User: Which surface of this Zetaproteobacteria cytochrome c domain-containing protein does the nanobody cover?

Target: MKKMMQLGLVISTVLMGATVTYANDAAEGIDAAKLFKKKCAMCHAIDKNKTGPAVKGMNSDSEALRSAITNGQNRMPKFGEKFSAEEIDALVLYIQAQK

Starting nanobody: QVQLVESGGGPVEAGGSLRLSCAASGRTSDIYAMAWFRQAPGKEREFLSVLLWRAGATSIADSVKGRFTMSRDPAKITVYLQMNGLKPEDTAVYYCAASTSRYRNFLSFSDDDYDWGQGTQVTVSS

Here is the predicted structure of the unmutated complex.
Amino acid sequence: MKKMMQLGLVISTVLMGATVTYANDAAEGIDAAKLFKKKCAMCHAIDKNKTGPAVKGMNSDSEALRSAITNGQNRMPKFGEKFSAEEIDALVLYIQAQK
Amino acid sequence: QVQLVESGGGPVEAGGSLRLSCAASGRTSDIYAMAWFRQAPGKEREFLSVLLWRAGATSIADSVKGRFTMSRDPAKITVYLQMNGLKPEDTAVYYCAASTSRYRNFLSFSDDDYDWGQGTQVTVSS
């Protein structure tokens, strides 16, 4: 009966498990190229217009790009509820880097 | 404001490698992006790379792509520039920069857009 108080161990196990079984590598940042290929490339190519404009022809302004991705624009759907703010910023950087 | 201290510069032979570090202190919770630049004597300051702090996403300038990589250690609030295959033309003062504004064009910088470190000299001999 007193030994069943050993459940107090429950407290430490969570912390212990997290620290011991750490992923071997530091988490890498968002892979915007992969995200773009998966979610954006069906309408956007780097070098030529498709359903949407070529990436190299887009407005490079961060606020304009962030707004278009978040809120949608014309025939482009909004992604604000589908992507995290971090994912959207990673895509903005990716787009700017293609110019 | 954010204070930045670069380290890891110095002399190195052509073909060699260096890893630069930049440790941030001060209002580090406000950091949005960190970047590396360099300036050779008599030349304009050249953008090398940027890292978005929360996203971990990076971009590297075409001139050094394949040779230089940027990374971070979030626990130390530190960014690194790994420089491989160094050439004499890489000789420059290397600067770390930090931005607290998410509204900037990440690749189009002015001196007023960043907090800057004092720089670390890299000298590549033949």

Advisor: It covers a largely helical face and neighbouring loops. Numbering each chain sequentially, without an antibody scheme, CDR2 meets target Ile30, Glu86, Asp89, Ala90 and Leu93, while CDR3 reaches from target Ser60, Ser62, Glu63 and Arg66 across to Leu93, Gln96 and Ala97. All structures and outcomes here are computed predictions, with no experimental testing. Each variant is compared with the baseline, the best design so far.

User: Binder Ala55 touches target Glu86 and forms a backbone hydrogen bond with Ile30. What does Ala55→Ser do?

Advisor: Predicted binding is reduced. Serine keeps both contacts and also presses against Ile30, but CDR3 loses a hydrogen bond to target Arg66 and its contact with Glu63. The added hydroxyl may nudge the binder out of position.

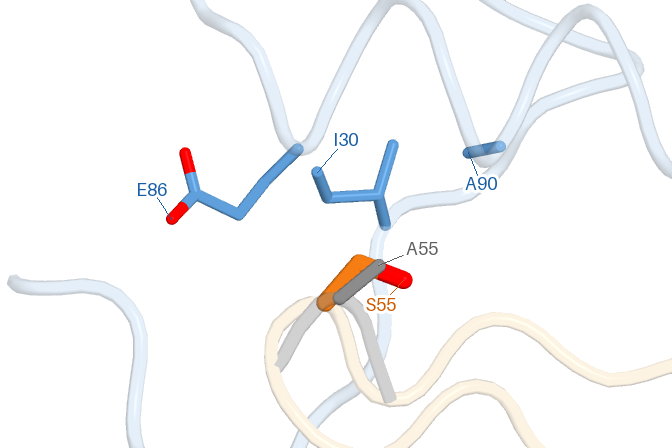
Ala55→Ser, with the old side chain gray, the new one orange, and target Ile30, Glu86 and Ala90 blue. In every panel, a dashed line is a polar contact in that particular model; the text goes by what most predictions agree on, which may be fewer bonds.

User: Binder Leu52 rests on target Asp89 and Leu93. What about Leu52→Phe?

Advisor: Predicted binding is much weaker. No reliable pose emerges, though the ring may be too bulky for this spot.

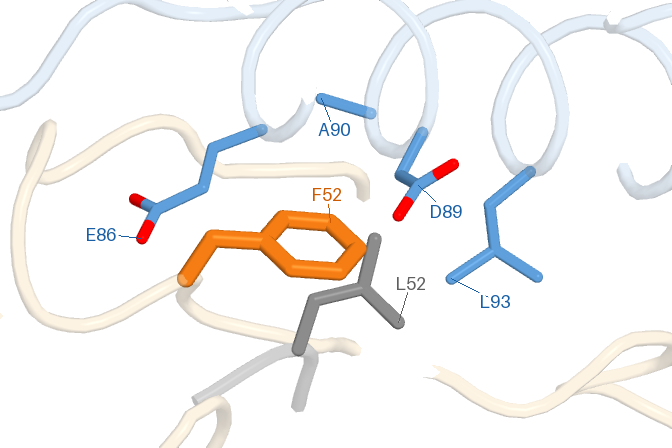
Leu52→Phe beside target Glu86, Asp89, Ala90 and Leu93.

User: And Asn105→Arg? The asparagine hydrogen-bonds to the backbone of target Ser60 and touches Gln96.

Advisor: The predicted effect is negative. The binder's placement becomes uncertain; perhaps arginine is too long for this polar site.

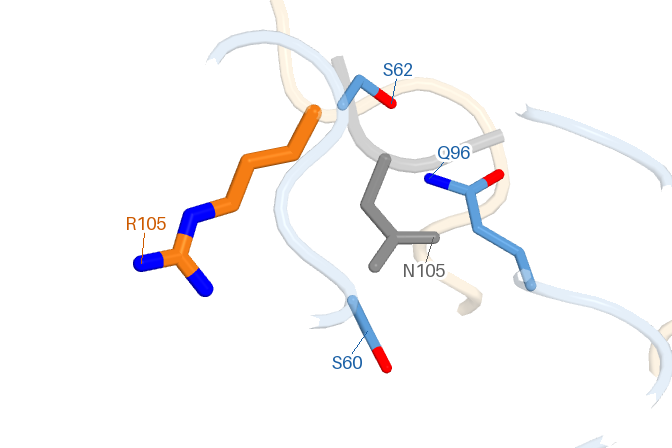
Asn105→Arg laid onto the baseline pose, with target Ser60, Ser62 and Gln96.

User: Binder Arg54 forms a salt bridge with target Glu86. How does Arg54→Asn fare?

Advisor: It is predicted to be tolerated, without gain, so the baseline stays. Asparagine only grazes Glu86, suggesting that the bridge adds little.

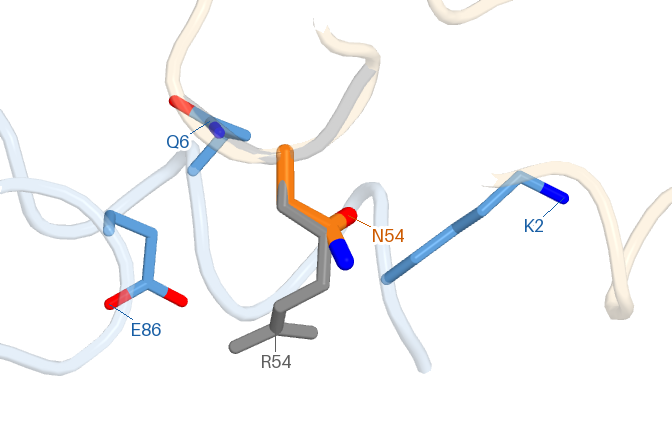
Arg54→Asn in the variant's pose, with target Lys2, Gln6 and Glu86.

User: What about Leu52→His, at the leucine lying on target Asp89 and Leu93?

Advisor: It is predicted to be harmful, and the pose is unresolved. With phenylalanine also disfavoured, the site seems to prefer an aliphatic side chain to a flat ring.

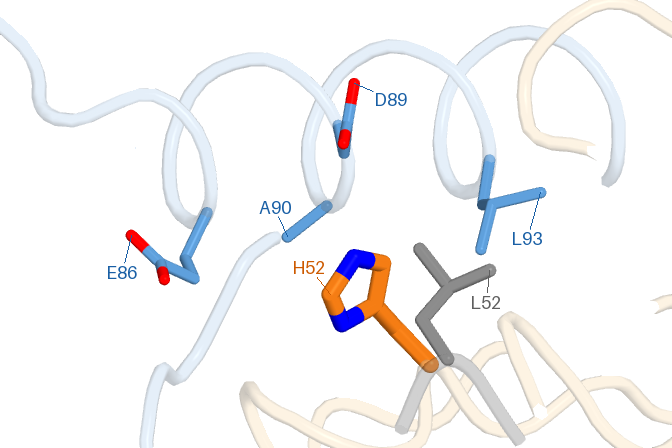
Leu52→His beside target Glu86, Asp89, Ala90 and Leu93.

User: Binder Leu107 sits against target Gln96 and Ala97. What happens with Leu107→Tyr?

Advisor: Predicted binding is essentially unchanged, and leucine stays. Tyrosine covers the same residues, so there appears to be room for it, although binder Phe106 loses its backbone hydrogen bond to Gln96.

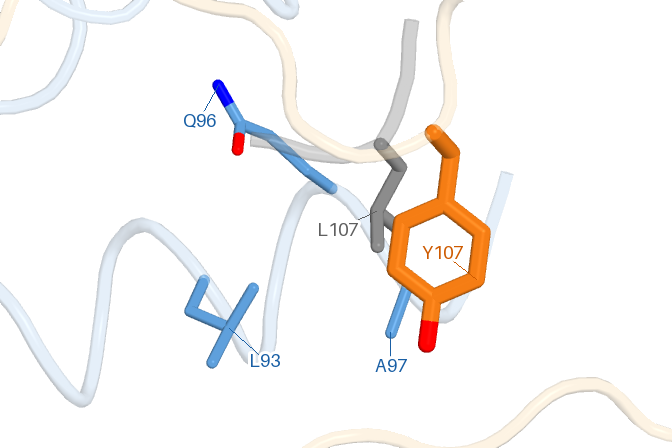
Leu107→Tyr in the variant's pose, with target Leu93, Gln96 and Ala97.

User: And Ala55→Met, where alanine meets target Ile30 and Glu86?

Advisor: It is predicted to be very damaging. There is no dependable pose, but a long side chain plausibly keeps the two backbones apart.

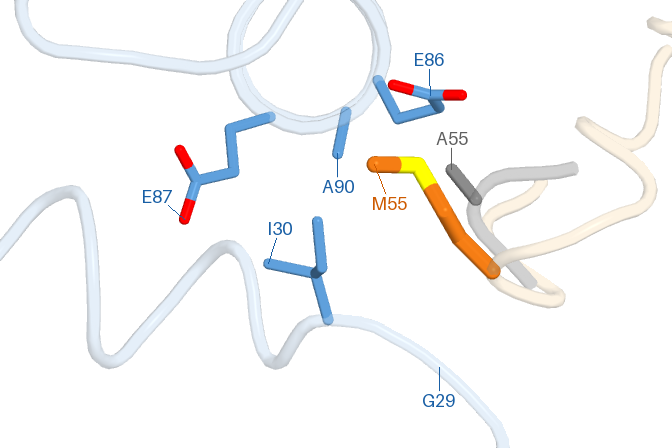
Ala55→Met among target Gly29, Ile30, Glu86, Glu87 and Ala90.

User: What does Asn105→Gln do, given asparagine's contacts with target Ser60 and Gln96?

Advisor: The predicted effect is neutral, so asparagine remains. Glutamine hydrogen-bonds to target Asp61 and Ser62 instead, while binder Phe106 loses its bond to Gln96. These changes may cancel out.

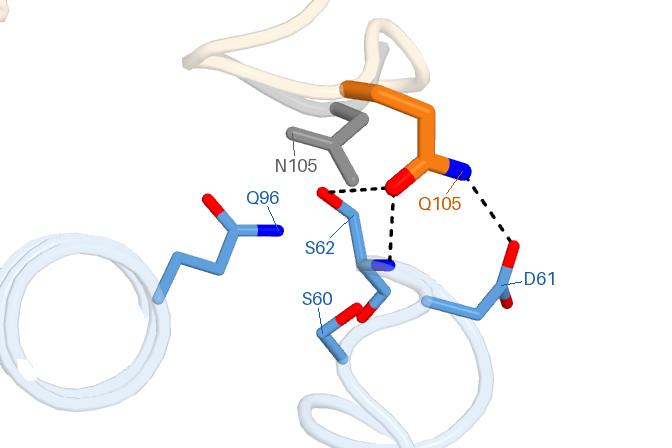
Asn105→Gln in the variant's pose, with target Ser60, Asp61, Ser62 and Gln96.

User: Binder Phe106 leans on target Leu93, and its backbone bonds to Gln96. What about Phe106→Leu?

Advisor: Predicted binding is improved, and this variant becomes the baseline. Leucine makes no persistent contact with the target, so the contacts do not explain the gain.

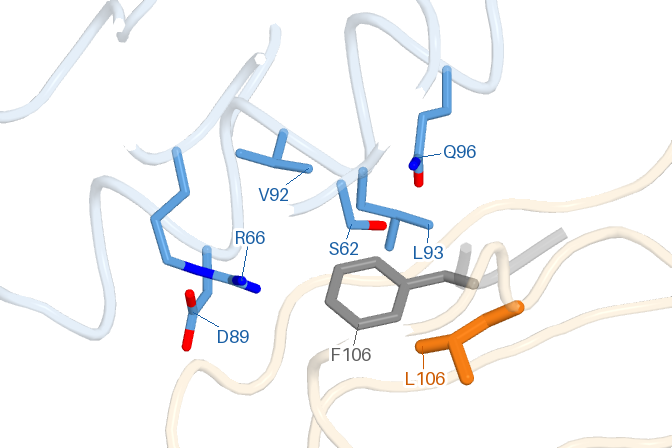
Phe106→Leu with target Ser62, Arg66, Asp89, Val92, Leu93 and Gln96.

User: How about Ala55→Lys, at the alanine next to target Ile30 and Glu86?

Advisor: Predicted binding is sharply reduced, with no trustworthy pose. Lysine could in principle pair with Glu86, but size probably matters more than charge here.

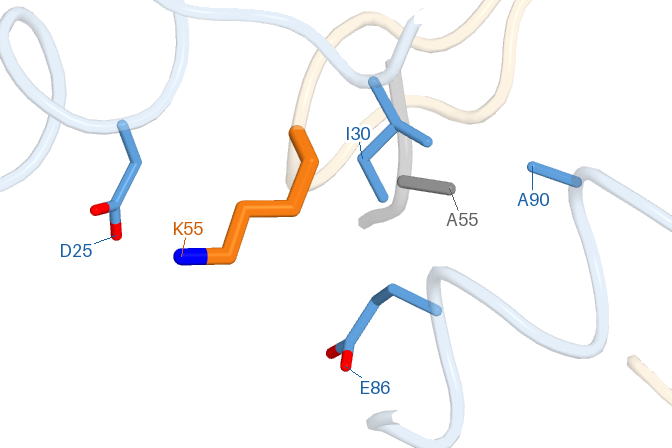
Ala55→Lys near target Asp25, Ile30, Glu86 and Ala90.

User: Binder Gly56 only brushes target Gly29 and Ile30. What does Gly56→Trp do?

Advisor: The predicted effect is strongly negative. Tryptophan reaches target Ala27 and Gly29, but binder Arg54 no longer lies against Glu86. The added bulk, or the loss of glycine's flexibility, may distort CDR2.

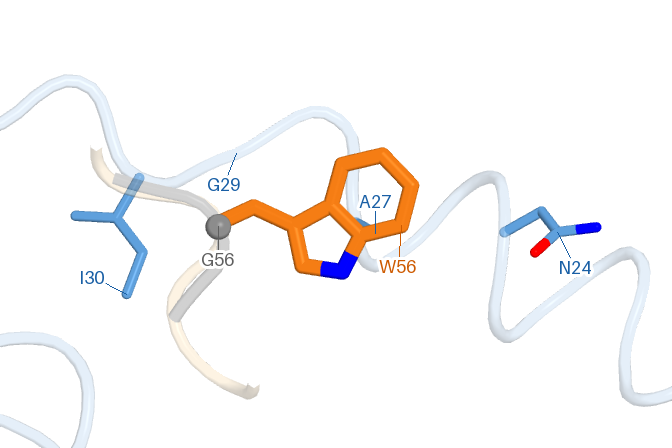
Gly56→Trp beside target Asn24, Ala27, Gly29 and Ile30.

User: And Ala55→Ser on this baseline, where alanine still meets target Ile30 and Glu86?

Advisor: Predicted binding is again weaker. Serine keeps those contacts and adds packing against Ile30, with nothing lost elsewhere. The contacts give no clear cause, though a snug site would fit serine, methionine and lysine alike.

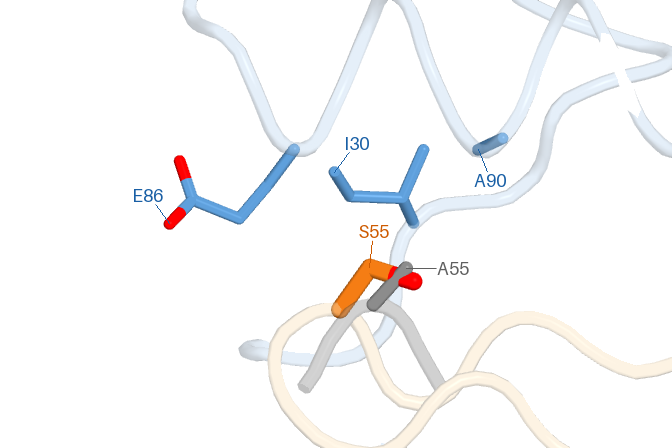
Ala55→Ser with target Ile30, Glu86 and Ala90.

User: Binder Tyr103 lies against target Glu63. What happens with Tyr103→Arg?

Advisor: It is predicted to be advantageous and joins Leu106 in the baseline. Arginine also lies against Glu63. Opposite charges probably help, although no salt bridge appears.

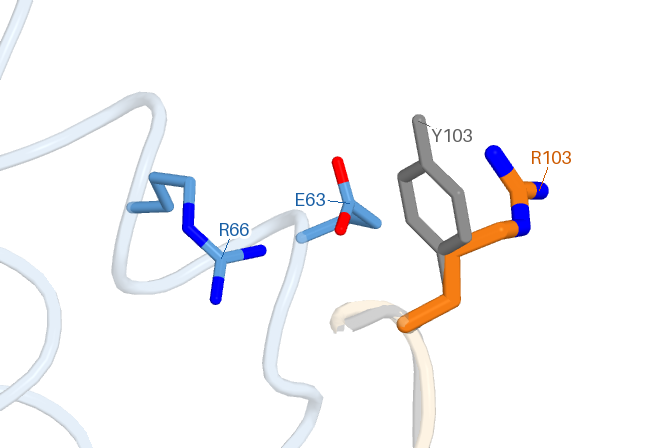
Tyr103→Arg beside target Glu63 and Arg66.

User: Binder Ser101 has no consistent contact with the target. What about Ser101→Asp?

Advisor: Predicted binding is stronger, and the substitution is carried forward. Aspartate has no consistent contact either, leaving the cause open. It might steady the arginine-rich CDR3 from within.

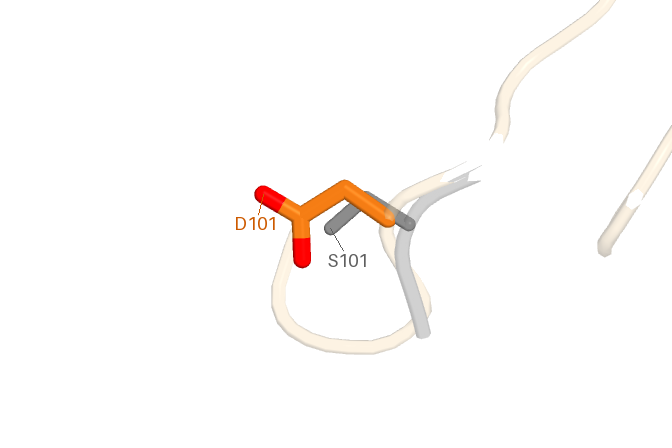
Ser101→Asp, with no target residue close enough to draw.

User: Binder Leu107 now touches target Leu93, Gln96 and Ala97. How does Leu107→Lys fare?

Advisor: It is predicted to be very harmful. Lysine hardly reaches Gln96 and Ala97 and leaves Leu93 altogether, likely because its charge suits this largely nonpolar patch poorly.

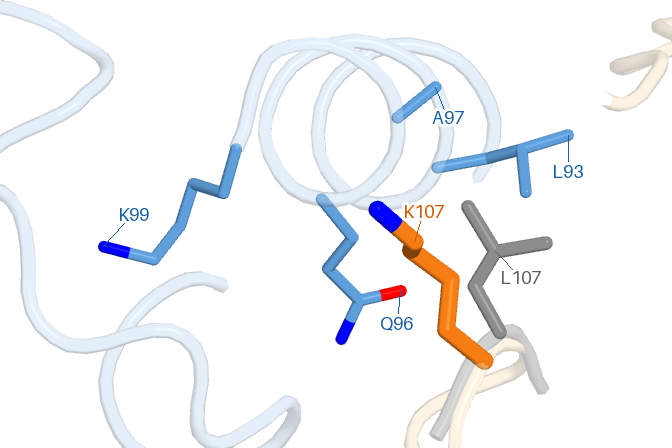
Leu107→Lys with target Leu93, Gln96, Ala97 and Lys99.

User: And Leu107→Pro, starting from those same leucine contacts?

Advisor: Predicted binding is reduced. Proline loses hold of the patch, and binder Asn105 shifts from target Ser60 and Gln96 to Asp61 and Ser62. Proline may be too short and rigid to cover what leucine or tyrosine can.

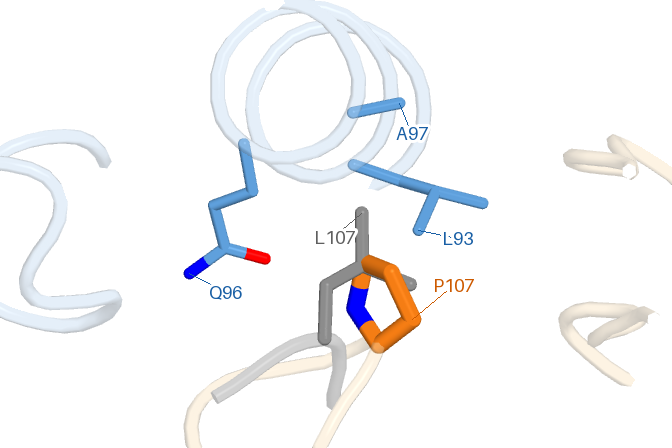
Leu107→Pro in the variant's pose, with target Leu93, Gln96 and Ala97.

User: Binder Arg103 rests on target Glu63. What does Arg103→His do?

Advisor: It is predicted to be harmless but no better, so arginine stays. Histidine touches and hydrogen-bonds to Glu63, and binder Tyr32 gains a hydrogen bond to target Arg66. These bonds may make up for arginine's charge.

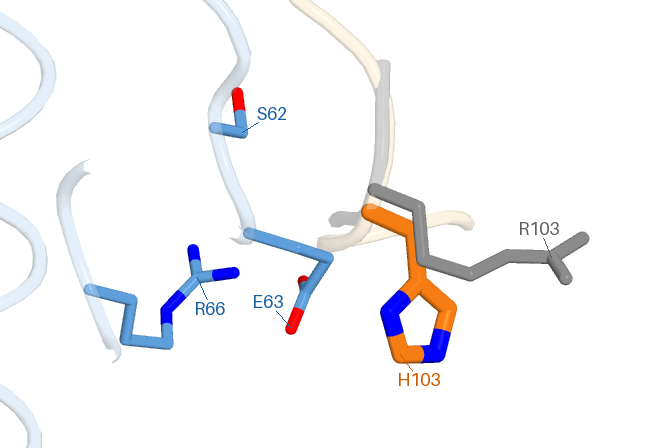
Arg103→His beside target Ser62, Glu63 and Arg66.

User: Which design is best overall?

Advisor: The one combining Ser101→Asp, Tyr103→Arg and Phe106→Leu, all in CDR3. Its predicted binding is much stronger than the starting nanobody's, and its interface is modelled with confidence.

Final nanobody: QVQLVESGGGPVEAGGSLRLSCAASGRTSDIYAMAWFRQAPGKEREFLSVLLWRAGATSIADSVKGRFTMSRDPAKITVYLQMNGLKPEDTAVYYCAASTDRRRNLLSFSDDDYDWGQGTQVTVSS

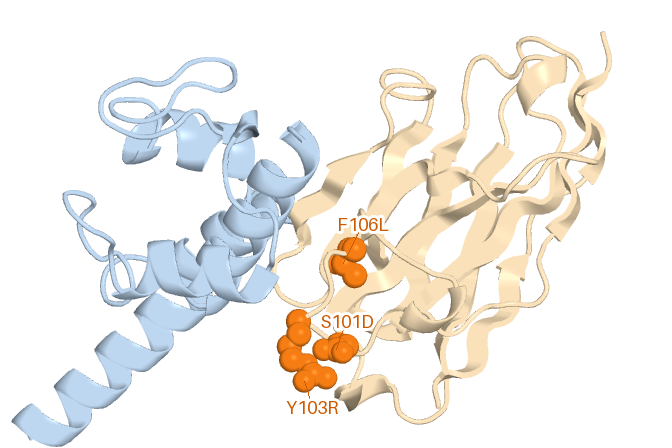
The final complex, with the target pale blue, the binder pale orange and the substituted side chains as orange spheres.

User: What does this target want from a binder?

Advisor: The predictions favour nonpolar cover around target Leu93, supplied by binder Val50, Leu52 and Leu107. Position 52 prefers leucine to phenylalanine or histidine, while 107 accepts leucine or tyrosine but disfavours lysine and proline. They also favour a compact CDR2, with Ala55 bonding to the backbone of target Ile30 and Gly56 beside it. Even serine is costly at 55, and the large side chains tried at either position are best avoided.

Facing target Glu63, binder position 103 does best with arginine or histidine. Position 105 suits a hydrogen-bonding amide over arginine, whereas the salt bridge from binder Arg54 looks dispensable. The predictions also favour Asp101 and Leu106 in the binder, though neither steadily touches the target.